# Side-chain swaps in a minibinder against ZinT

The target was the bacterial metal-binding protein ZinT.

Target sequence: MVAVGGSGQVHDTDGKEAHSHSHGDDQIYKGHFKDSQIKERVLSDWAGDWQSVYPHLQDGTLDPVMAHKAESGDQTADEYKAYYEIGYKTDVERITIDGDTVTFFKDGQPLKARYASDGYEILTYKKGNRGVRFIFKKTEGDAAAPQYIQFSDHRIAPEAADHYHLYWGNDRAALLEEVTNWPTYYPSSLSAKEIVSEMMAH

Starting minibinder: MKEELEEEALRELFKAMAELFEMLRRHPNMPIEDAIERFFKRVKKIAEKYGFTEEEVMELAERMLKLYEEGEE

Structure prediction before any mutation:
Amino acid sequence: MVAVGGSGQVHDTDGKEAHSHSHGDDQIYKGHFKDSQIKERVLSDWAGDWQSVYPHLQDGTLDPVMAHKAESGDQTADEYKAYYEIGYKTDVERITIDGDTVTFFKDGQPLKARYASDGYEILTYKKGNRGVRFIFKKTEGDAAAPQYIQFSDHRIAPEAADHYHLYWGNDRAALLEEVTNWPTYYPSSLSAKEIVSEMMAH
Amino acid sequence: MKEELEEEALRELFKAMAELFEMLRRHPNMPIEDAIERFFKRVKKIAEKYGFTEEEVMELAERMLKLYEEGEE
């Protein structure tokens, strides 16, 4: 594992954000881009009401996704499931993002704070592909809300997210080095079946 | 059985791998030999508990580590 400033995780199979895009957009999604292509993003790129996919992994709903990955990948379905059990794990079942305000729900209890852009960091993975973490820092809000949040959605310039990984905590640099846990969120409006379909549509 | 570890064995192996990554991250000045020795001890226990050879579990761990080489997708 090699990642400048930390590393996030492993791919999933949901390539839906790149519909009808040029060959260049596919390269960006796969982590191949020039630094000059990166643009600052604002929190509204992730605006919405978001559900964690972890409960769907736990209840077996995502088992067809694991089987699908096993058809073309190097792992068995059970191996993929165990991998994502660590990767998706979170106690934050829902996140809402509206303007500069983020609310995290833990067992239905809200933790609410306002965030401002803290730039981005470029990560280089062992295979040479890269990712960009867009970072936001708490400006006010609940003391228990995380000081830093960091989005990863395979985009490097302004575009509304359709799903993402989110890292959060009080140590900016340590979050960049996280490799095995990358809580993953899809729109709350999607049913579990629709999430499965999105994950399998790669 | 050899091509498919029990669900519990897989969870323990991935947990051991996550702990190795966390230890290296938290202690960048730790001699890597110490971190690796702790990991091998966990692998040996997993192999003994579930009836696999250490070599079998290590080969699986190497395949799983490839999942972390490209970052999240």
């Amino acid at each position: 594992m090699v990642a400048v400033g930390g590393s996030g995780q492993v791919h999933d199979t949901d390539g839906k954000e790149a519909h009808s895009h040029s060959h260049g957009d596919d390269q960006i999604y796969k982590g191949h881009f020039k630094d000059s292509q990166i643009k600052e993003r604002v929190l509204s790129d992730w605006a919405g009401d978001w559900q964690s996919v972890y409960p769907h992994l736990q209840d077996g709903t995502l088992d067809p996704v694991m089987a699908h990955k096993a058809e073309s990948g190097d792992q068995t379905a059970d191996e993929y499931k165990a991998y994502y059990e660590i990767g998706y794990k979170t106690d934050v079942e829902r996140i809402t993002i509206d303007g500069d305000t983020v609310t995290f729900f833990k067992d239905g209890q809200p933790l609410k704070a306002r965030y401002a852009s803290d730039g981005y960091e470029i990560l280089t993975y062992k295979k040479g592909n890269r990712g960009v973490r867009f970072i936001f820092k708490k400006t006010e809000g609940d003391a228990a809300a995380p000081q830093y949040i960091q989005f990863s959605d395979h985009r490097i310039a302004p575009e509304a997210a359709d799903h993402y990984h989110l890292y959060w905590g009080n140590d900016r640099a340590a979050l960049l080095e996280e490799v095995t846990n990358w809580p993953t969120y899809y729109p709350s409006s999607l049913s579990a079946k629709e999430i499965v379909s999105e994950m399998m549509a790669h | 059985m050899k091509e498919e570890l029990e669900e519990e064995a897989l969870r323990e192996l991935f947990k051991a791998m996550a702990e190795l990554f966390e230890m290296l991250r938290r202690h960048p000045n730790m001699p890597i030999e110490d971190a690796i020795e702790r990991f091998f001890k966990r692998v040996k226990k997993i192999a003994e508990k579930y009836g696999f050879t250490e070599e079998e579990v290590m080969e699986l761990a190497e395949r799983m580590l490839k999942l972390y080489e490209e970052g999240e997708e």

All structures and binding outcomes described here were predicted by computer, not measured.

## Step 1: L60F and E69L

Both swaps fell in the binder's third helix. Leu60 rested on the target's Glu79, while Glu69 lay against the target's Lys126 and Lys127, hydrogen-bonding backbone to backbone. Predicted affinity decreased, and the variant could not be placed reliably. Removing an acid beside two lysines may have hurt, but so may the bulkier ring at 60.

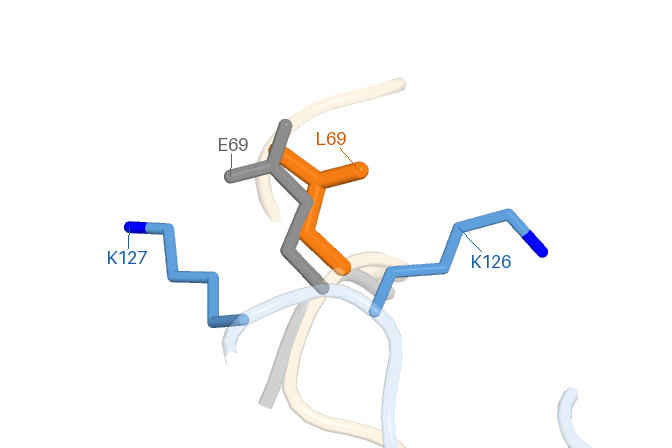
E69L beside the target's Lys126 and Lys127, with the old side chain gray, the new one orange and target residues blue. Each close-up shows one of several predicted models, with close polar atoms joined by dashes; the description keeps to bonds found in a majority of the models.

## Step 2: F21A and E73K

Phe21, in the binder's first helix, covered ZinT's Val179 and Thr180; the terminal Glu73 grazed its His154 and His165. The modelled interaction got much weaker, with no trustworthy pose. Losing the ring probably left a nonpolar patch uncovered, though the charge reversal could have contributed.

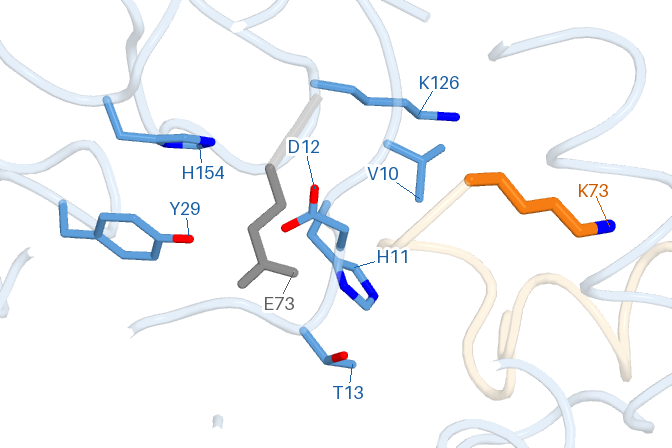
E73K, overlaid on the earlier pose, with target residues including Tyr29, Lys126 and His154.

## Step 3: F21E and Y68F

The binder's Phe21 shared the target's Val179 and Thr180 with third-helix Tyr68, which also touched ZinT's Tyr83. This pair came out far behind in the prediction, and its placement was uncertain. A carboxylate should suit that patch poorly, but the missing tyrosine hydroxyl could not be cleared of blame.

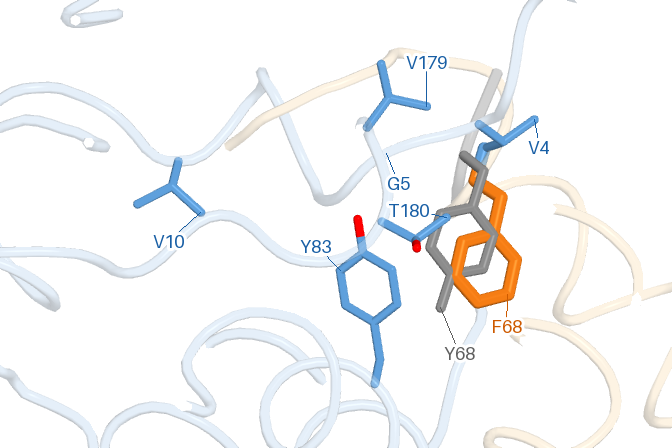
Y68F with target residues including Tyr83, Val179 and Thr180.

## Step 4: Y68I

Here the binder's Tyr68, spanning ZinT's Tyr83, Val179 and Thr180, changed alone. Predicted affinity decreased, and no dependable pose emerged. Hydrophobicity was evidently insufficient: a short, branched side chain probably could not match tyrosine's reach and flat face.

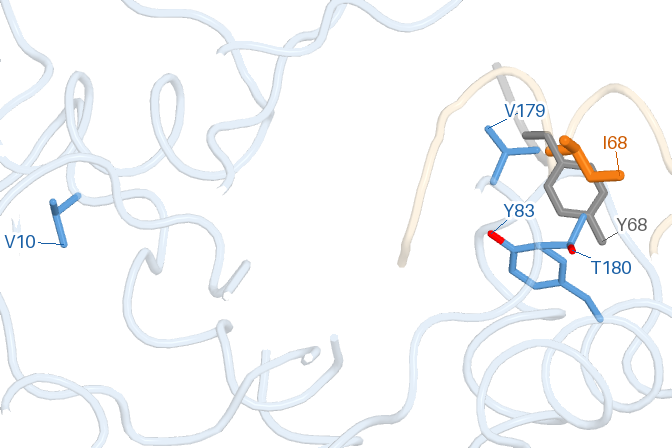
Y68I with the target's Val10, Tyr83, Val179 and Thr180.

## Step 5: A18Y and Y68Q

The binder's first-helix Ala18 sat against the target's Thr180, which Tyr68 also touched. The modelled interaction became far weaker, leaving the binding geometry unresolved. Tyrosine may have crowded the space at 18, and glutamine offered no aromatic surface at 68; their effects could not be separated.

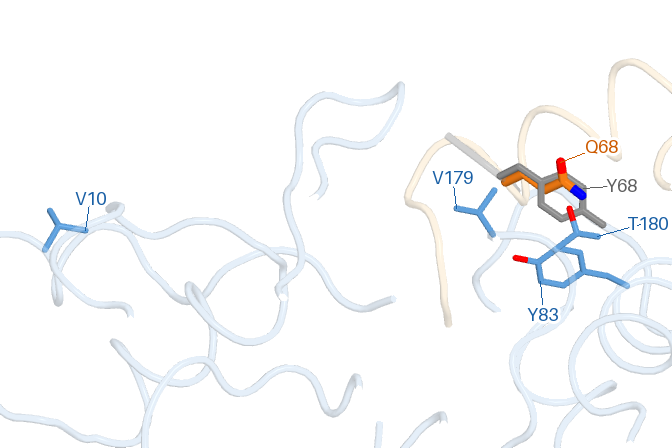
Y68Q with the target's Val10, Tyr83, Val179 and Thr180.

## Step 6: E72P

Glu72, in the binder's tail, hydrogen-bonded to the target's Ser152 and Tyr167 and leaned on its His165. The swap came out ahead in the prediction and became the incumbent. Proline gave up both hydrogen bonds, kept His165 and added ZinT's Trp182. Its ring probably suited those aromatic neighbours, and may also have stiffened the tail.

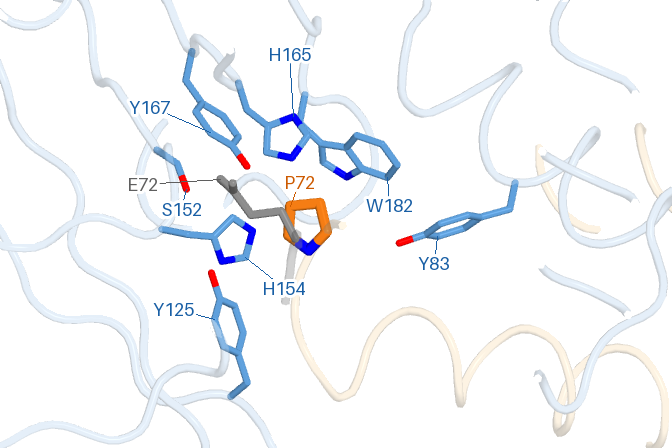
E72P among target residues including Ser152, His165, Tyr167 and Trp182.

## Step 7: Y68G and P72K

These swaps replaced the binder's Tyr68, on ZinT's Tyr83, Val179 and Thr180, and Pro72, on its His165 and Trp182. Predicted affinity decreased sharply, without a credible pose. Two packing rings had gone at once, and glycine may also have loosened the helix.

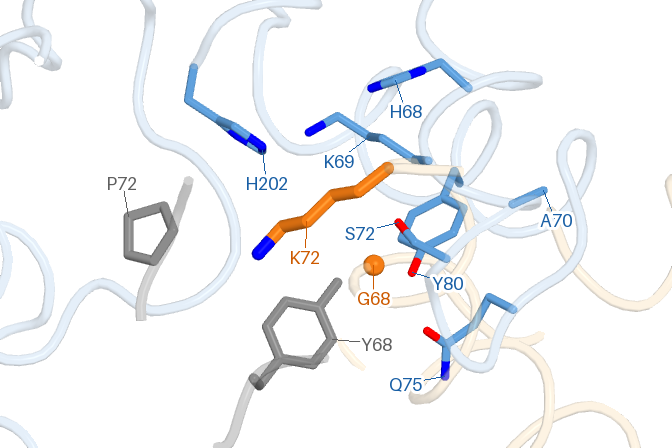
P72K and Y68G, overlaid on the earlier pose, with target residues including Lys69, Gln75 and Tyr80.

## Step 8: E22H and R63N

The binder's first-helix Glu22 had no lasting target contact. Its third-helix Arg63 formed a salt bridge with ZinT's Glu79 and hydrogen bonds with the Asp74 backbone and Gln75. Predicted affinity was essentially unchanged, so the incumbent stayed. His22 made no lasting contact either, and Asn63 retained only the backbone bond to Gln75, suggesting that the salt bridge was dispensable.

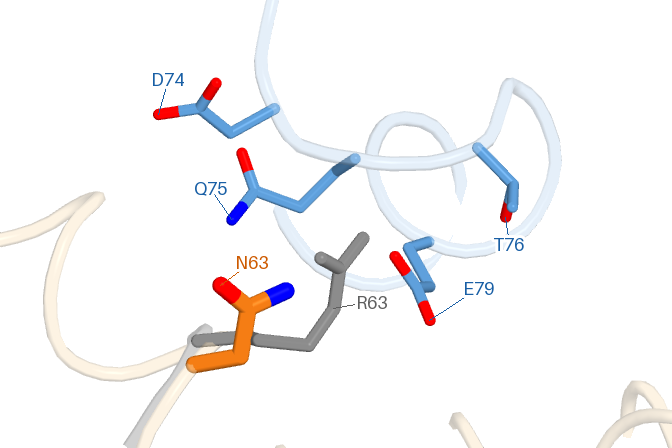
R63N with the target's Asp74, Gln75, Thr76 and Glu79.

## Step 9: F14Y and F21L

In the binder's first helix, Phe14 lay on the target's Ala82 and Tyr83, and Phe21 on its Val179 and Thr180. The modelled interaction got weaker. Tyr14 kept its partners and added packing and a hydrogen bond to the backbone of ZinT's Glu79, while the binder's Arg11 reached Ala82. Leu21, however, lost steady contact with the target, making it the likelier culprit.

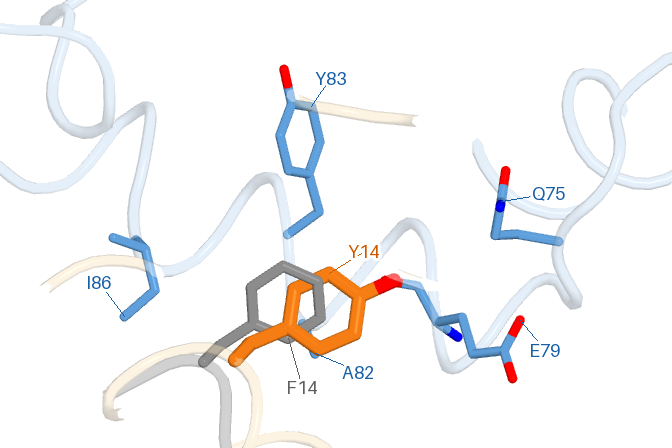
F14Y with target residues including Glu79, Ala82 and Tyr83.

## Step 10: L67V and P72S

The binder's third-helix Leu67 nestled against ZinT's Gln75, Tyr80 and Tyr83, and Pro72 against its His165 and Trp182. The variant fell far behind in the prediction and had no reliable placement. Both replacements offered less nonpolar surface, and valine favors helices less than leucine; either swap could have been responsible.

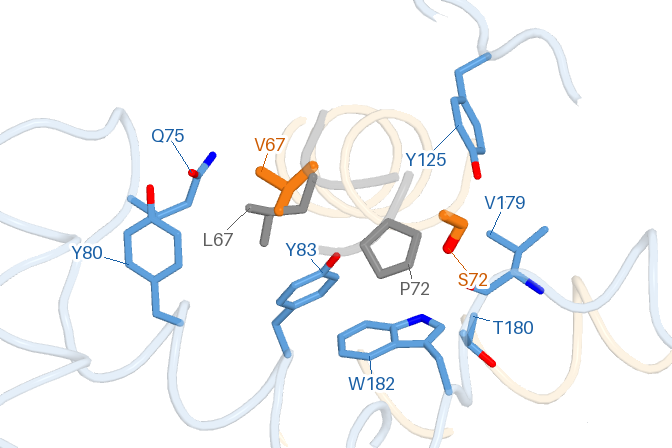
P72S and L67V, overlaid on the earlier pose, with target residues including Tyr80, Tyr83 and Trp182.

## Step 11: L10V and L60H

The binder's first-helix Leu10 contacted the target's Asp78 and Glu79, while Leu60 now only brushed Glu79. Predicted affinity increased, and both swaps were carried forward. Val10 touched just Glu79, and His60 remained marginal. Elsewhere, the binder's Glu4, Phe14 and Ala18 gained contacts with ZinT's Thr76, Glu79 and Ile86, respectively. The first helix may have settled closer, though neither swap was tested alone.

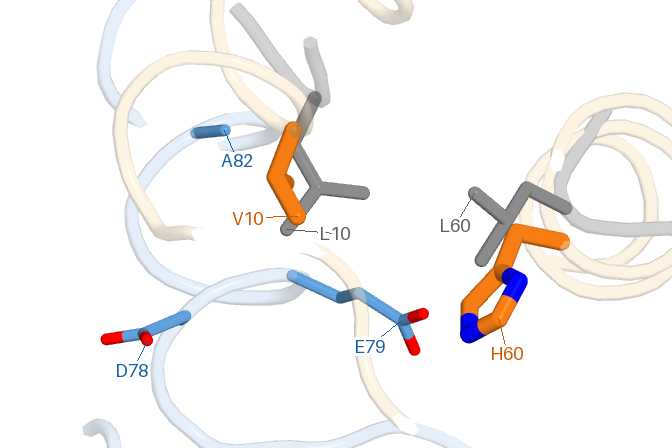
L10V and L60H with the target's Asp78, Glu79 and Ala82.

## Step 12: E7Q

Glu7, in the binder's first helix, pressed against ZinT's Asp78 despite their like charges. With the neutral amide, the modelled interaction got weaker. Gln7 scarcely reached Asp78. Relieving repulsion might have been expected to help, and the contacts did not clearly explain the result.

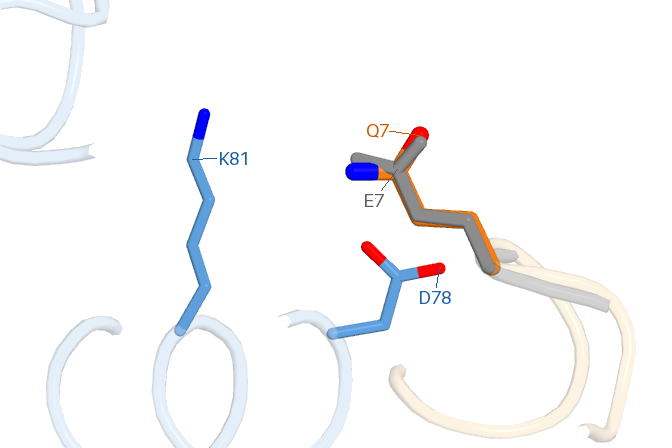
E7Q with the target's Asp78 and Lys81.

## Step 13: F14H and E69F

The binder's Phe14 covered the target's Glu79, Ala82 and Tyr83. Glu69 held the target's Lys126 and Lys127 through packing and backbone bonds, with a salt bridge to Lys126. Predicted affinity decreased greatly. His14 traded Glu79 for Ile86; Phe69 kept the backbone bonds but lost the salt bridge and Lys127 packing. The binder's Lys66 gained a salt bridge to ZinT's Asp74, while its Arg63 lost Asp74 and its Glu4 lost Thr76. As in step 1, removing the acid at 69 was a plausible but unisolated cause.

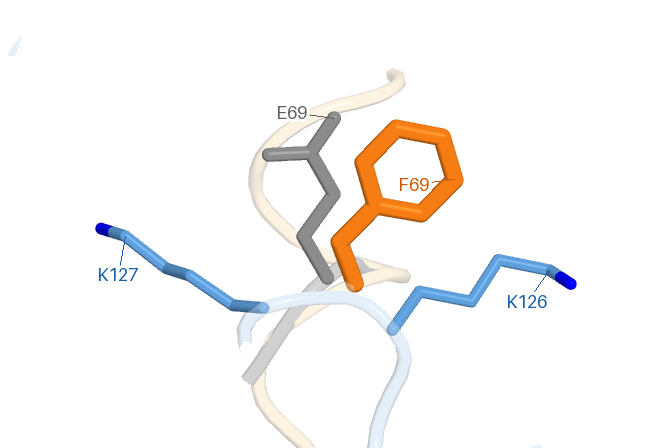
E69F with the target's Lys126 and Lys127.

## Step 14: R11L and R63N

The binder's first-helix Arg11 skimmed ZinT's Ala82, and Arg63 still engaged its Asp74, Gln75 and Glu79. This pair came out ahead in the prediction and became the incumbent. Leu11 packed against the target's Ala82 and Glu85. Asn63 kept both hydrogen bonds without the salt bridge, and the binder's Ala18 left Ile86. Since step 8, which included R63N, had changed little, leucine's packing was the likelier contributor, though that remained an inference.

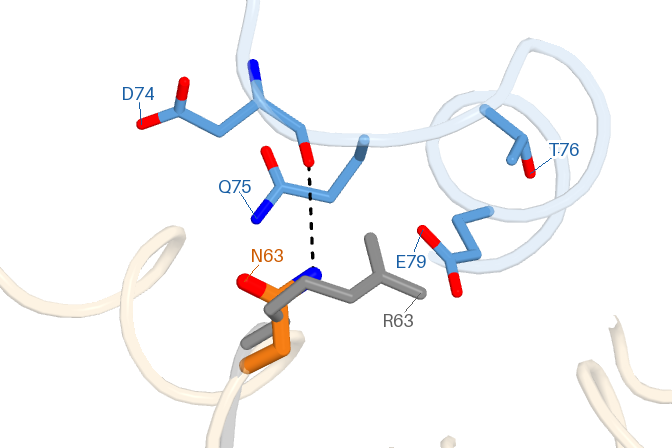
R63N with the target's Asp74, Gln75, Thr76 and Glu79.

## Step 15: F21E and E70K

The binder's Phe21 still lay on ZinT's Val179 and Thr180. Glu70, in the tail, packed and formed a salt bridge with the target's Lys127, and its backbone bonded to Asn129. The modelled interaction got much weaker. Glu21 lost steady contact, whereas Lys70 lost only the salt bridge. The binder's Tyr68 also left Val179, and its Leu67 lost a backbone bond to Tyr83. New contacts from the binder's Ala18, Arg25 and His60 apparently could not make up for the disturbed nonpolar patch.

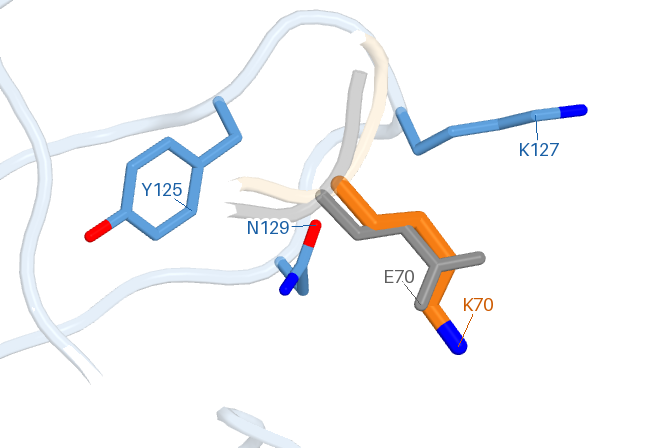
E70K with the target's Tyr125, Lys127 and Asn129.

## Step 16: K45A and E70K

Lys45, in the binder's second helix, had no persistent target contact; Glu70 engaged ZinT's Lys127 and Asn129 as before. The prediction came out about level, and neither swap was kept. Ala45 made no steady contact, and the Lys127 salt bridge and the binder's Leu67 bond to Tyr83 disappeared again. Tolerance of those losses pointed to F21E as the main problem in step 15.

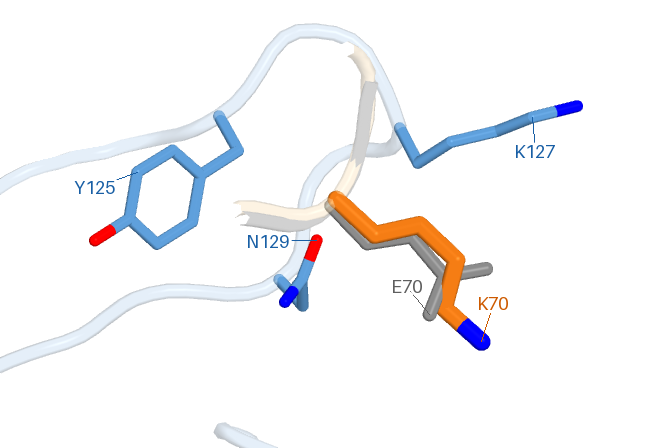
E70K with the target's Tyr125, Lys127 and Asn129.

## Step 17: K15Q

The binder's first-helix Lys15 only just reached ZinT's Ile86. Predicted affinity held about steady, and the incumbent remained. Gln15 was equally peripheral, so the charge there probably mattered little.

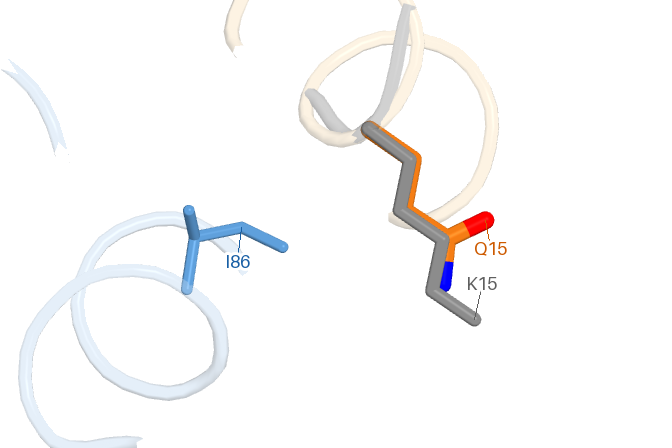
K15Q beside the target's Ile86.

## The final design

The best design came from step 14 and carried L10V, R11L, L60H, R63N and E72P. It came out far ahead of the start in the prediction, with a confidently modelled interface.

Final sequence: MKEELEEEAVLELFKAMAELFEMLRRHPNMPIEDAIERFFKRVKKIAEKYGFTEEEVMEHAENMLKLYEEGPE

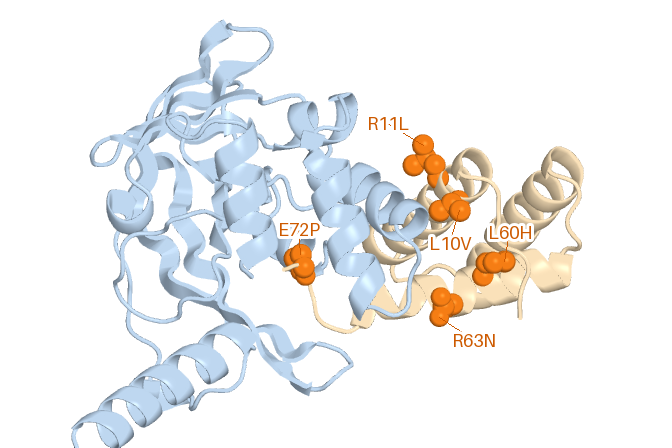
The final complex, with ZinT pale blue, the binder pale orange and side chains that differ from the start as orange spheres.

## What ZinT wants from a binder

The predictions favored aromatic cover for the target's Tyr83, Val179 and Thr180, supplied by the binder's Phe14, Phe21 and Tyr68, with Leu67 and a small Ala18 alongside. Every variant replacing Phe21 or Tyr68 fell behind in the prediction, although only Y68I was tested alone.

Along the target helix bearing Glu79, Ala82 and Glu85, the favored binder had compact nonpolar residues, Val10 and Leu11, with His60 at the edge. Asn63 sufficed for hydrogen bonding to ZinT's Asp74 and Gln75. Toward the binder's tail, the predictions favored proline at 72 against the target's His165 and Trp182 and, more tentatively, glutamate at 69 beside its Lys126 and Lys127.

Salt bridges from binder positions 63 and 70 appeared expendable, and positions 15, 22 and 45 tolerated the swaps tried. The predictions argued against neutralizing the binder's Glu7 with glutamine and, above all, against shrinking or charging the aromatic side chains over ZinT's Val179 and Thr180.